# A nanobody against a phage head closure protein: a walk through successive substitutions

The target was a phage head closure protein from Betaproteobacteria, possibly a single domain of it. Proteins of this family help connect the DNA-filled head of a tailed phage to its tail. The binder was a nanobody, a single antibody domain that reaches its target mainly through three loops, CDR1 to CDR3. Every structure and every binding outcome below was computed from modelled complexes; none was measured, so whether any of these designs really binds is unknown.

Target sequence: MLAAGRLNQRVTLQAKTVTRGAGGEEVPAWADVAPTWAEVEPLRGREFFAAQGAQYACDVKVRMRYRADIAVGKPLILHAGEWRELRIVWRGQPHDVTSVIEVRGGREAIELLCVAGVRDGR

Starting nanobody sequence: QVQLVESGGGLVQTGGSLRLSCAASGRTSDVKMYGWFRQAPGKEREFVSSILRYSGRTFYANSVKGRFTISRDNAKNTVYLQMNSLKAEDTAVYYCAATRFVGGPINLPSTYDYWGQGTQVTVSS

Predicted starting complex, target first:
Amino acid sequence: MLAAGRLNQRVTLQAKTVTRGAGGEEVPAWADVAPTWAEVEPLRGREFFAAQGAQYACDVKVRMRYRADIAVGKPLILHAGEWRELRIVWRGQPHDVTSVIEVRGGREAIELLCVAGVRDGR
Amino acid sequence: QVQLVESGGGLVQTGGSLRLSCAASGRTSDVKMYGWFRQAPGKEREFVSSILRYSGRTFYANSVKGRFTISRDNAKNTVYLQMNSLKAEDTAVYYCAATRFVGGPINLPSTYDYWGQGTQVTVSS
């Protein structure tokens, strides 16, 4: 059971979008979908092994309440009617999501396996 | 699109060494991770090693830890696999792989979007 007191970190969920560059080319962009409260557990560069021996890169686990707009398995989030690549921002740093796992299977909580990304230098 | 071309395969005796190279071309700035897989005749393609393009963090199958080293040179868009202490069981076609999306297991072929044609490595007694 994910107790509310453990959800003491603020993260921003983002969806990958596209915009047009000066030459008309599509360039990737990220839209904020929602802020949410989460428990954040650093794993100090360790791997995560799921059943069947699947291995994921993981710097941090992020646990939050279940949301129907985040897909379990492949890390996608519903935005503007489409499933798009999901990432999160925590403490101003983007993190790529490598997996989304439903905890206990009762639509109570999800756990995101994340690797830290490079901060946008603007 | 990303194109991958492997080289450096060949015939080597047990205990020997070989260095594989994978030249990446096209939209390589979009790549987030490179990997090496291998496939022996009649077997499934199996994970060997991978490397995150930006951080350089590496991962290895247990069967190759301590013997194989993955590295990359982002300026040359090239990935390397240094294979030492080669064994007969290392005989396989070795494939370079790349993905623009890290949302999957690093050790499964389905995570990777792009694949090279492969290079044969044969280890003889």

Residues are numbered sequentially along each chain as shown, not by an antibody numbering scheme.

The site on the target combined strands and loops. It offered acidic side chains (Asp59, Glu85, Asp96), small or nonpolar surfaces (Ala54, Ala57, Pro75, Leu76, Val115, Val118) and exposed strand backbone at Gln55 and Thr98. In the starting model, binder Lys32 in CDR1 formed salt bridges with Glu85 and Asp96, and binder Arg57 in CDR2 formed one with Asp59. Tyr54 and Phe59 of CDR2 lay against Val118 and Ala57. In CDR3, Phe101, Val102 and Pro105 made side-chain contacts, Gly104 and Ile106 paired backbone to backbone with Thr98 and Gln55, and the Asn107 side chain hydrogen-bonded to the backbone of Gly53 and Gln55.

Each variant was compared with the template, the best design so far, which was replaced only when a variant was predicted to bind better.

1. The first variant carried F101N, in CDR3. Phe101 of the template had rested against the target's Pro75 and Glu85. Against the template, the F101N variant was predicted to lose on affinity, so the starting design remained the template. Asn101 kept no steady contact with the target, and the modelled pose shifted. A likely reason is that a small polar side chain replaced a large aromatic one beside Pro75.

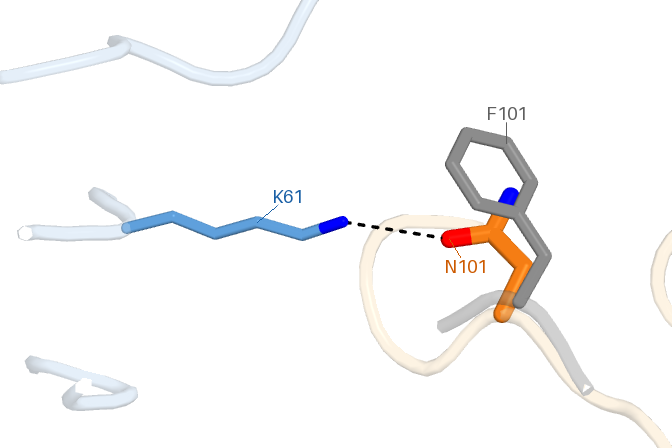
Close-up of F101N with the target's Lys61, the old binder laid onto the new pose; the old side chain is gray, the new one orange and the target blue. Here and below, any dashes link polar atoms that lie close in one sampled model; only those that persist from model to model count as bonds in the text.

2. The next variant tested F101T at the same position, again replacing the ring that lay against Pro75 and Glu85. Binding was predicted to deteriorate versus the template, which stayed unchanged. Thr101 held no steady contact, the pose shifted, and binder Lys32 lost its salt bridge with Asp96. Threonine probably offered too little nonpolar surface to replace the phenylalanine.

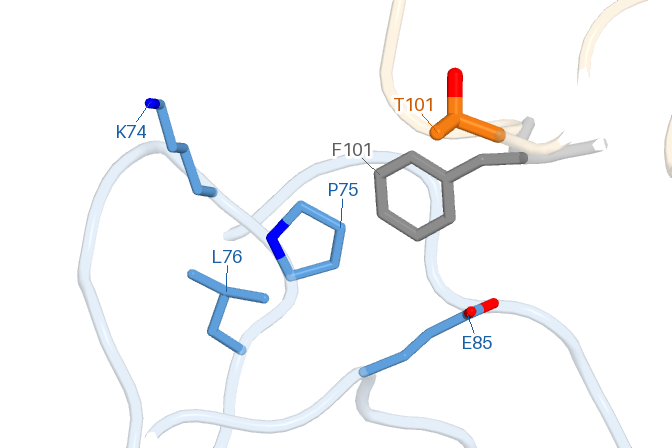
Close-up of F101T near the target's Lys74, Pro75, Leu76 and Glu85.

3. This variant paired Y54N in CDR2 with F101L in CDR3. In the template, Tyr54 lay against the target's Val118, and Phe101 against Pro75 and Glu85. The pair was annotated, by prediction, as affinity-lowering, and neither substitution was carried forward. The model did not settle on a reliable placement, so the new contacts could not be read, and the result could not be assigned to either substitution.

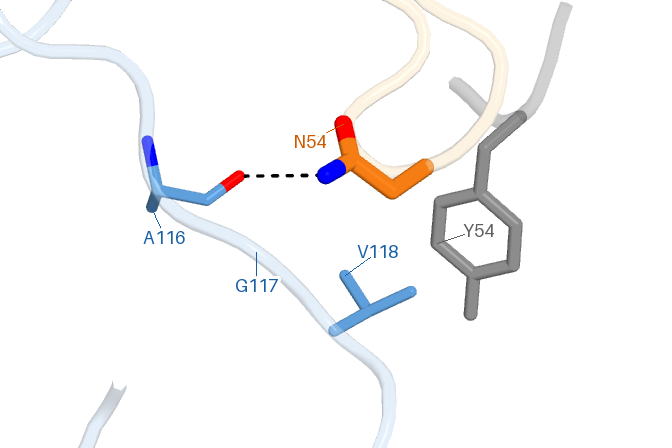
Close-up of Y54N near the target's Ala116, Gly117 and Val118.

4. Here the substitution was M33L, in CDR1. Met33 had made no steady contact with the target. M33L was predicted to be favorable for binding, and the variant became the new template. Leu33 made no steady contact either, so the interface does not explain the gain. An effect within the binder itself is possible, but the contacts cannot show it.

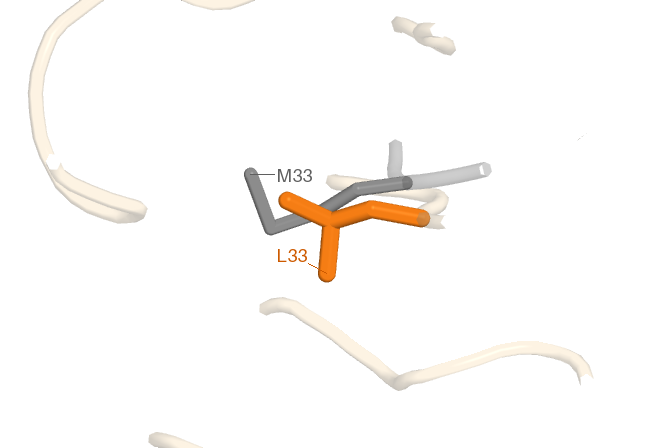
Close-up of M33L, with no target residue close enough to be drawn.

5. On the template now carrying Leu33, G103Q was tried in CDR3. Gly103 had only grazed the target's Pro75, Val97 and Thr98. Relative to the template, G103Q was predicted to be detrimental to binding, and it was not kept. Gln103 did gain contact with Pro75 and a hydrogen bond to Glu85, but Phe101 lost its contacts with those same two residues, and Lys32 lost its salt bridge with Glu85. The larger side chain probably displaced contacts worth more than those it made.

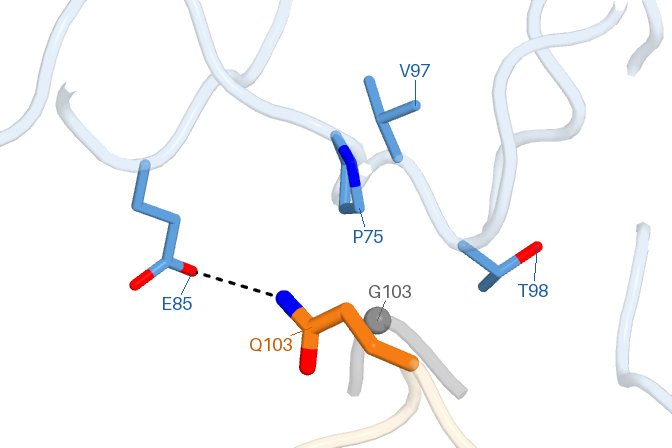
Close-up of G103Q near the target's Pro75, Glu85, Val97 and Thr98.

6. The neighboring glycine was changed next, by G104T. Gly104 had formed a backbone-to-backbone hydrogen bond with the target's Thr98. Against the template, the G104T variant was predicted to lose on affinity, and the template stood. Thr104 merely brushed Tyr56, the backbone bond was gone, and Phe101 lost Pro75 and Glu85. New CDR2 contacts, Leu52 with Ala57 and Tyr54 with Gln93 and Ala116, did not compensate. The added side-chain bulk may have disturbed the close backbone pairing.

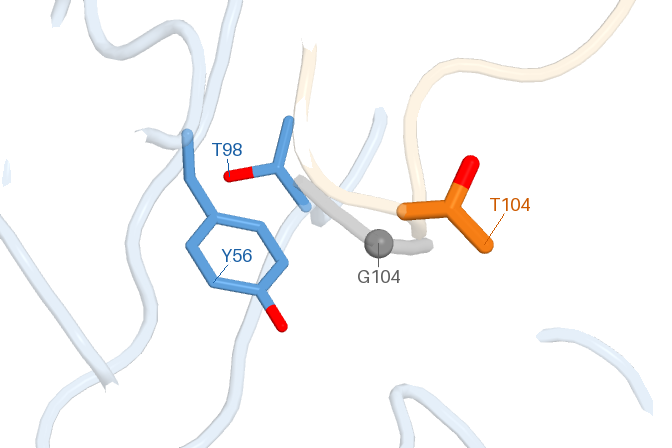
Close-up of G104T near the target's Tyr56 and Thr98.

7. F101S returned to position 101, where Phe101 still rested against Pro75 and Glu85. Binding was predicted to deteriorate greatly versus the template, so the phenylalanine was retained. No trustworthy pose emerged, and the fate of Ser101 could not be read. The outcome is consistent with losing nonpolar surface, since serine is small and polar.

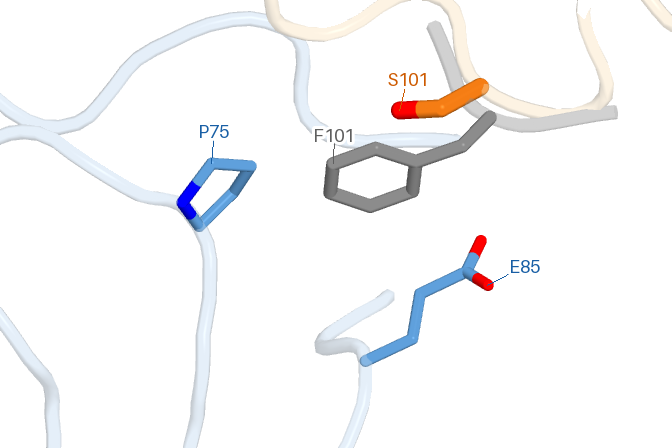
Close-up of F101S near the target's Pro75 and Glu85, the variant laid onto the earlier design's pose.

8. L52E altered CDR2, where Leu52 lay against the target's Val115. This variant was annotated, by prediction, as strongly affinity-lowering, and it was set aside. The model gave no dependable placement for Glu52. The probable reason is simple: a charged side chain is a poor partner for a nonpolar valine.

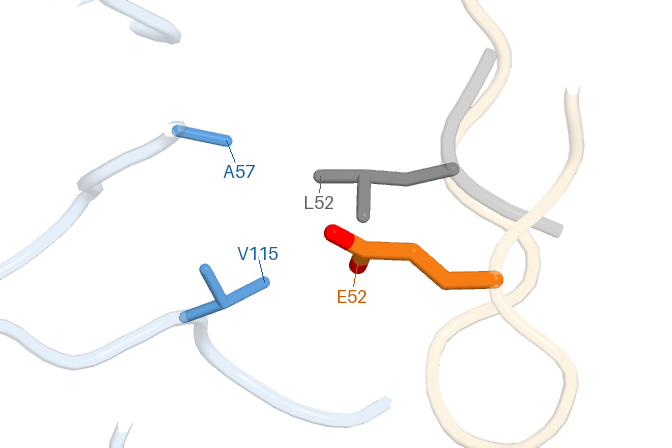
Close-up of L52E near the target's Ala57 and Val115.

9. Two substitutions came together here, Y54L and F101H. Tyr54 had contacted Val118, and Phe101 had contacted Pro75 and Glu85. The pair was predicted to be highly unfavorable for binding, and the template kept both aromatic residues. With no reliable pose, the new contacts were unreadable, and the damage could not be divided between the two positions.

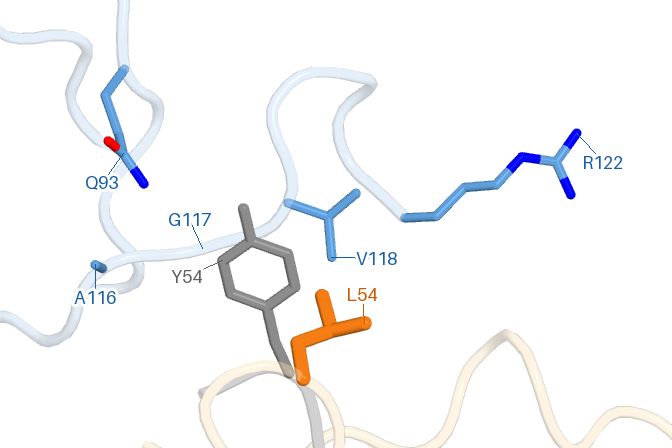
Close-up of Y54L near the target's Gln93, Ala116, Gly117, Val118 and Arg122, the variant laid onto the earlier design's pose.

10. F101T was tested again, this time with Leu33 in the background. Phe101 still contacted Pro75 and Glu85. Relative to the template, the substitution was once more predicted to be detrimental to binding, and it was not carried forward. Thr101 again made no steady contact, which fits the idea that this spot needs more nonpolar surface than threonine supplies.

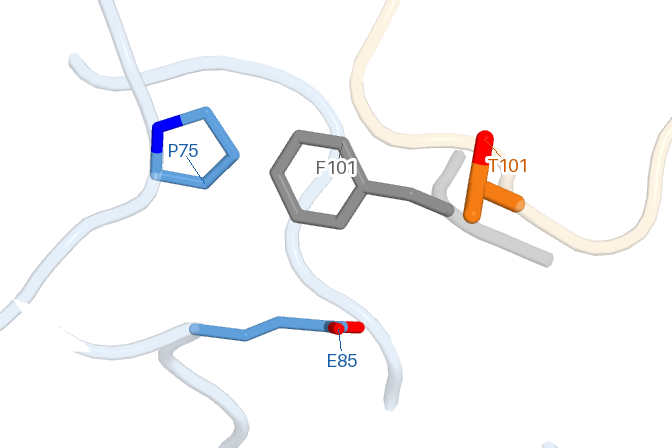
Close-up of F101T, on the Leu33 background, near the target's Pro75 and Glu85.

11. V102I lengthened a CDR3 side chain that had lain against the target's Asp96 and Thr98. Against the template, the V102I variant was predicted to win on affinity, and it became the new template. Ile102 kept both contacts, while Tyr54 gained one with Ala116. Isoleucine's slightly larger nonpolar surface probably helped without changing the character of the contact.

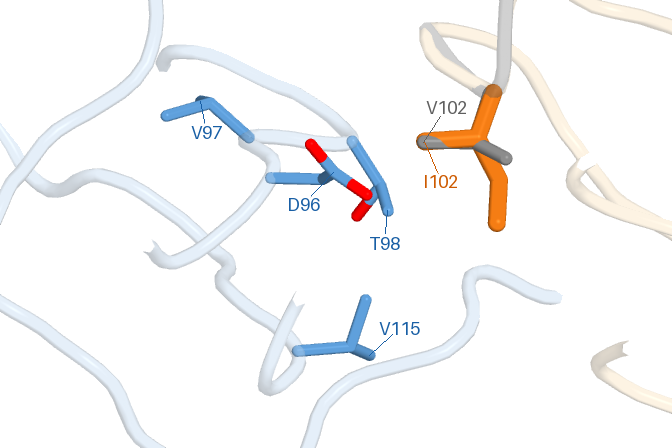
Close-up of V102I near the target's Asp96, Val97, Thr98 and Val115.

12. The next variant joined Y54F with G103P. In the current template, Tyr54 contacted Ala116, Gly117 and Val118, and Gly103 grazed Pro75, Val97 and Thr98. Binding was predicted to deteriorate greatly versus the template, and neither change was kept. Phe54 retained only Val118, Pro103 still made only glancing contact, and Ile102 lost Asp96, although Phe101 gained Leu76. The contacts do not show which substitution did more harm.

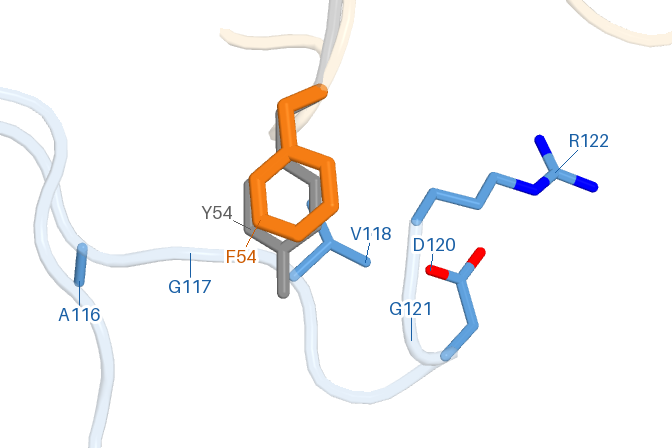
Close-up of Y54F near the target's Ala116, Gly117, Val118, Asp120, Gly121 and Arg122, the old binder laid onto the new pose.

13. Y54N and F101L, the pair from the third variant, were retried with Leu33 and Ile102 present. Tyr54 contacted Ala116, Gly117 and Val118; Phe101 contacted Pro75 and Glu85. This time the pair was annotated, by prediction, as affinity-enhancing, and both substitutions entered the template. Asn54 only skimmed Asp96 and Val118, but Leu101 lay against Lys74, Pro75, Leu76 and Glu85, and Gly103 gained a backbone-to-backbone hydrogen bond with Thr98. Some contacts of Lys32, Arg57 and Ile102 were lost. The background evidently mattered, though the contacts do not explain why, and the pair must share the credit.

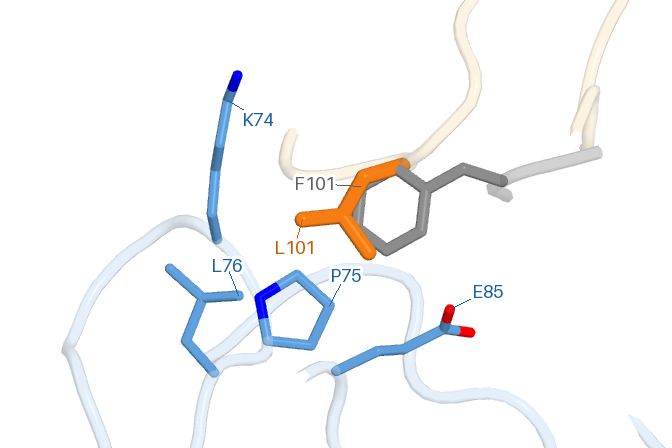
Close-up of F101L near the target's Lys74, Pro75, Leu76 and Glu85.

14. K32P removed the CDR1 lysine that formed salt bridges with the target's Glu85 and Asp96. It was predicted to be unfavorable for binding, and Lys32 stayed. Pro32 made no steady contact, and Leu101 lost Leu76. A new salt bridge between binder Asp30 and target Lys16 did not make up the difference. Proline has no charge with which to answer the two acids.

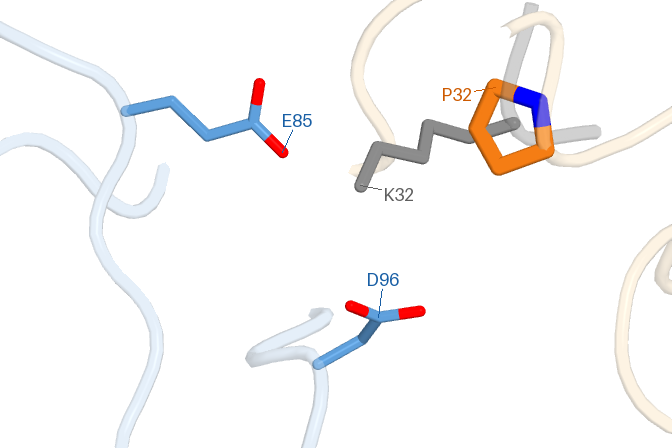
Close-up of K32P near the target's Glu85 and Asp96.

15. L101F restored phenylalanine at position 101 while leaving Asn54 in place. Leu101 had contacted Lys74, Pro75, Leu76 and Glu85. Relative to the template, the reversal was predicted to be detrimental to binding, so leucine was retained. Phe101 touched the same four residues, but Gly103 lost its backbone hydrogen bond with Thr98. The bulkier ring may have fitted less well beside that pairing. This variant isolates position 101, and it favors leucine in this background.

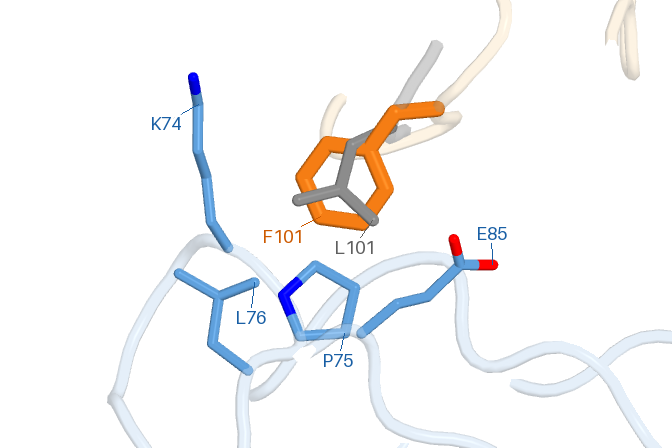
Close-up of L101F near the target's Lys74, Pro75, Leu76 and Glu85.

16. R57Q in CDR2 was combined with P105F in CDR3. Arg57 had formed a salt bridge with the target's Asp59, and Pro105 had lain against Ala54 and Tyr56. Against the template, the pair was predicted to lose heavily on affinity, and it was not adopted. No dependable pose was found. Glutamine's lack of charge rules out the salt bridge, but the share owed to P105F is unknown.

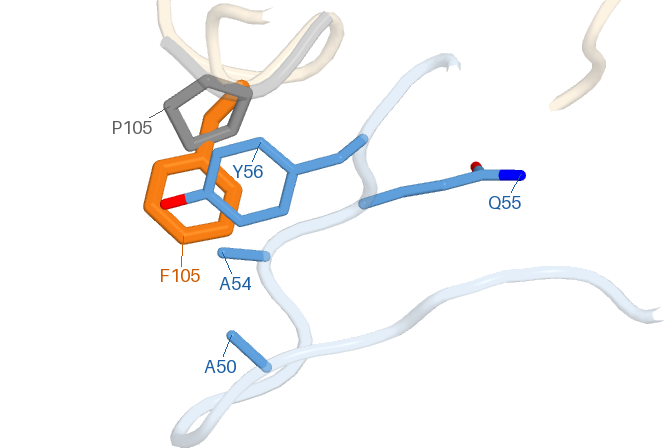
Close-up of P105F near the target's Ala50, Ala54, Gln55 and Tyr56, the variant laid onto the earlier design's pose.

17. N54S replaced the CDR2 asparagine that had only skimmed Asp96 and Val118. Binding was predicted to hold steady versus the template, which was left as it was. Ser54 made no steady contact. Since the asparagine had contributed little contact, exchanging it for another small polar residue probably had little to disturb.

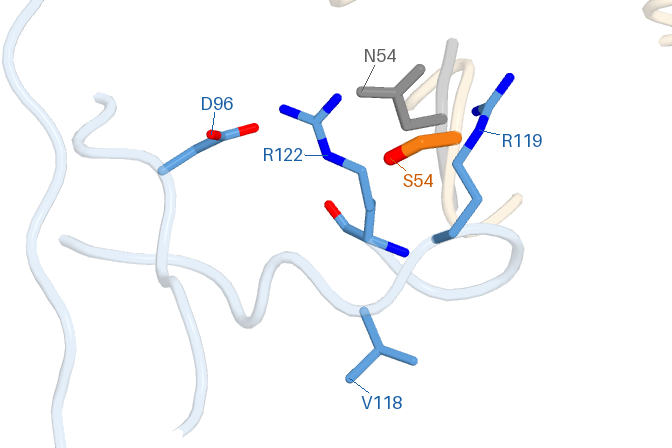
Close-up of N54S near the target's Asp96, Val118, Arg119 and Arg122.

The best design overall was therefore the template reached with the thirteenth variant, carrying M33L, V102I, Y54N and F101L. It was predicted to bind far better than the starting design, through a confidently modelled interface that also included a salt bridge between binder Asp113 and target Lys74.

Final nanobody sequence: QVQLVESGGGLVQTGGSLRLSCAASGRTSDVKLYGWFRQAPGKEREFVSSILRNSGRTFYANSVKGRFTISRDNAKNTVYLQMNSLKAEDTAVYYCAATRLIGGPINLPSTYDYWGQGTQVTVSS

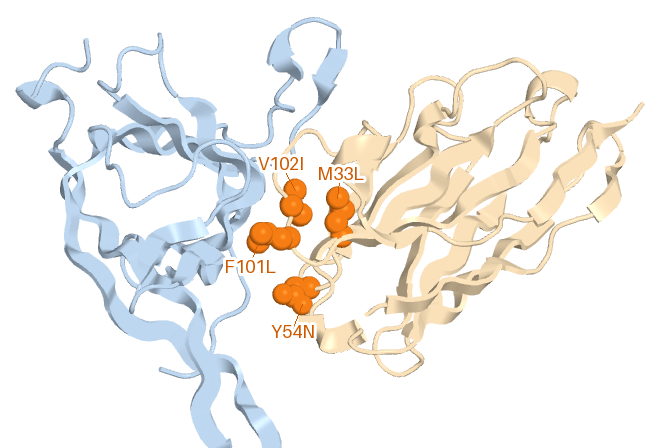
The whole final complex, target in pale blue and binder in pale orange, with the side chains that differ from the start shown as orange spheres.

What this target wants, as far as the predictions go, is charge at the edges and a compact, mostly nonpolar CDR3. They favor a positive side chain at position 32, facing Glu85 and Asp96. Arg57 facing Asp59 looks worth keeping, although its loss was tested only alongside P105F. Position 52 favors a nonpolar residue against Val115, and a negative charge there is best avoided.

Position 101 calls for a nonpolar side chain against Pro75 and its neighbors. Asparagine, threonine and serine all fared worse than phenylalanine, and leucine surpassed phenylalanine once Leu33, Ile102 and Asn54 were present. Isoleucine is favored at 102. Glycine is favored at 104, where the backbone pairs with Thr98, and probably at 103, where glutamine did worse and proline was tried only in a pair. Position 54 tolerates asparagine or serine in the final background, but its separate contribution remains unsettled. Leucine at 33 is favored for reasons the contacts do not reveal. Finally, the pair that failed early and succeeded later suggests that a substitution should be judged in its background, not once and for all.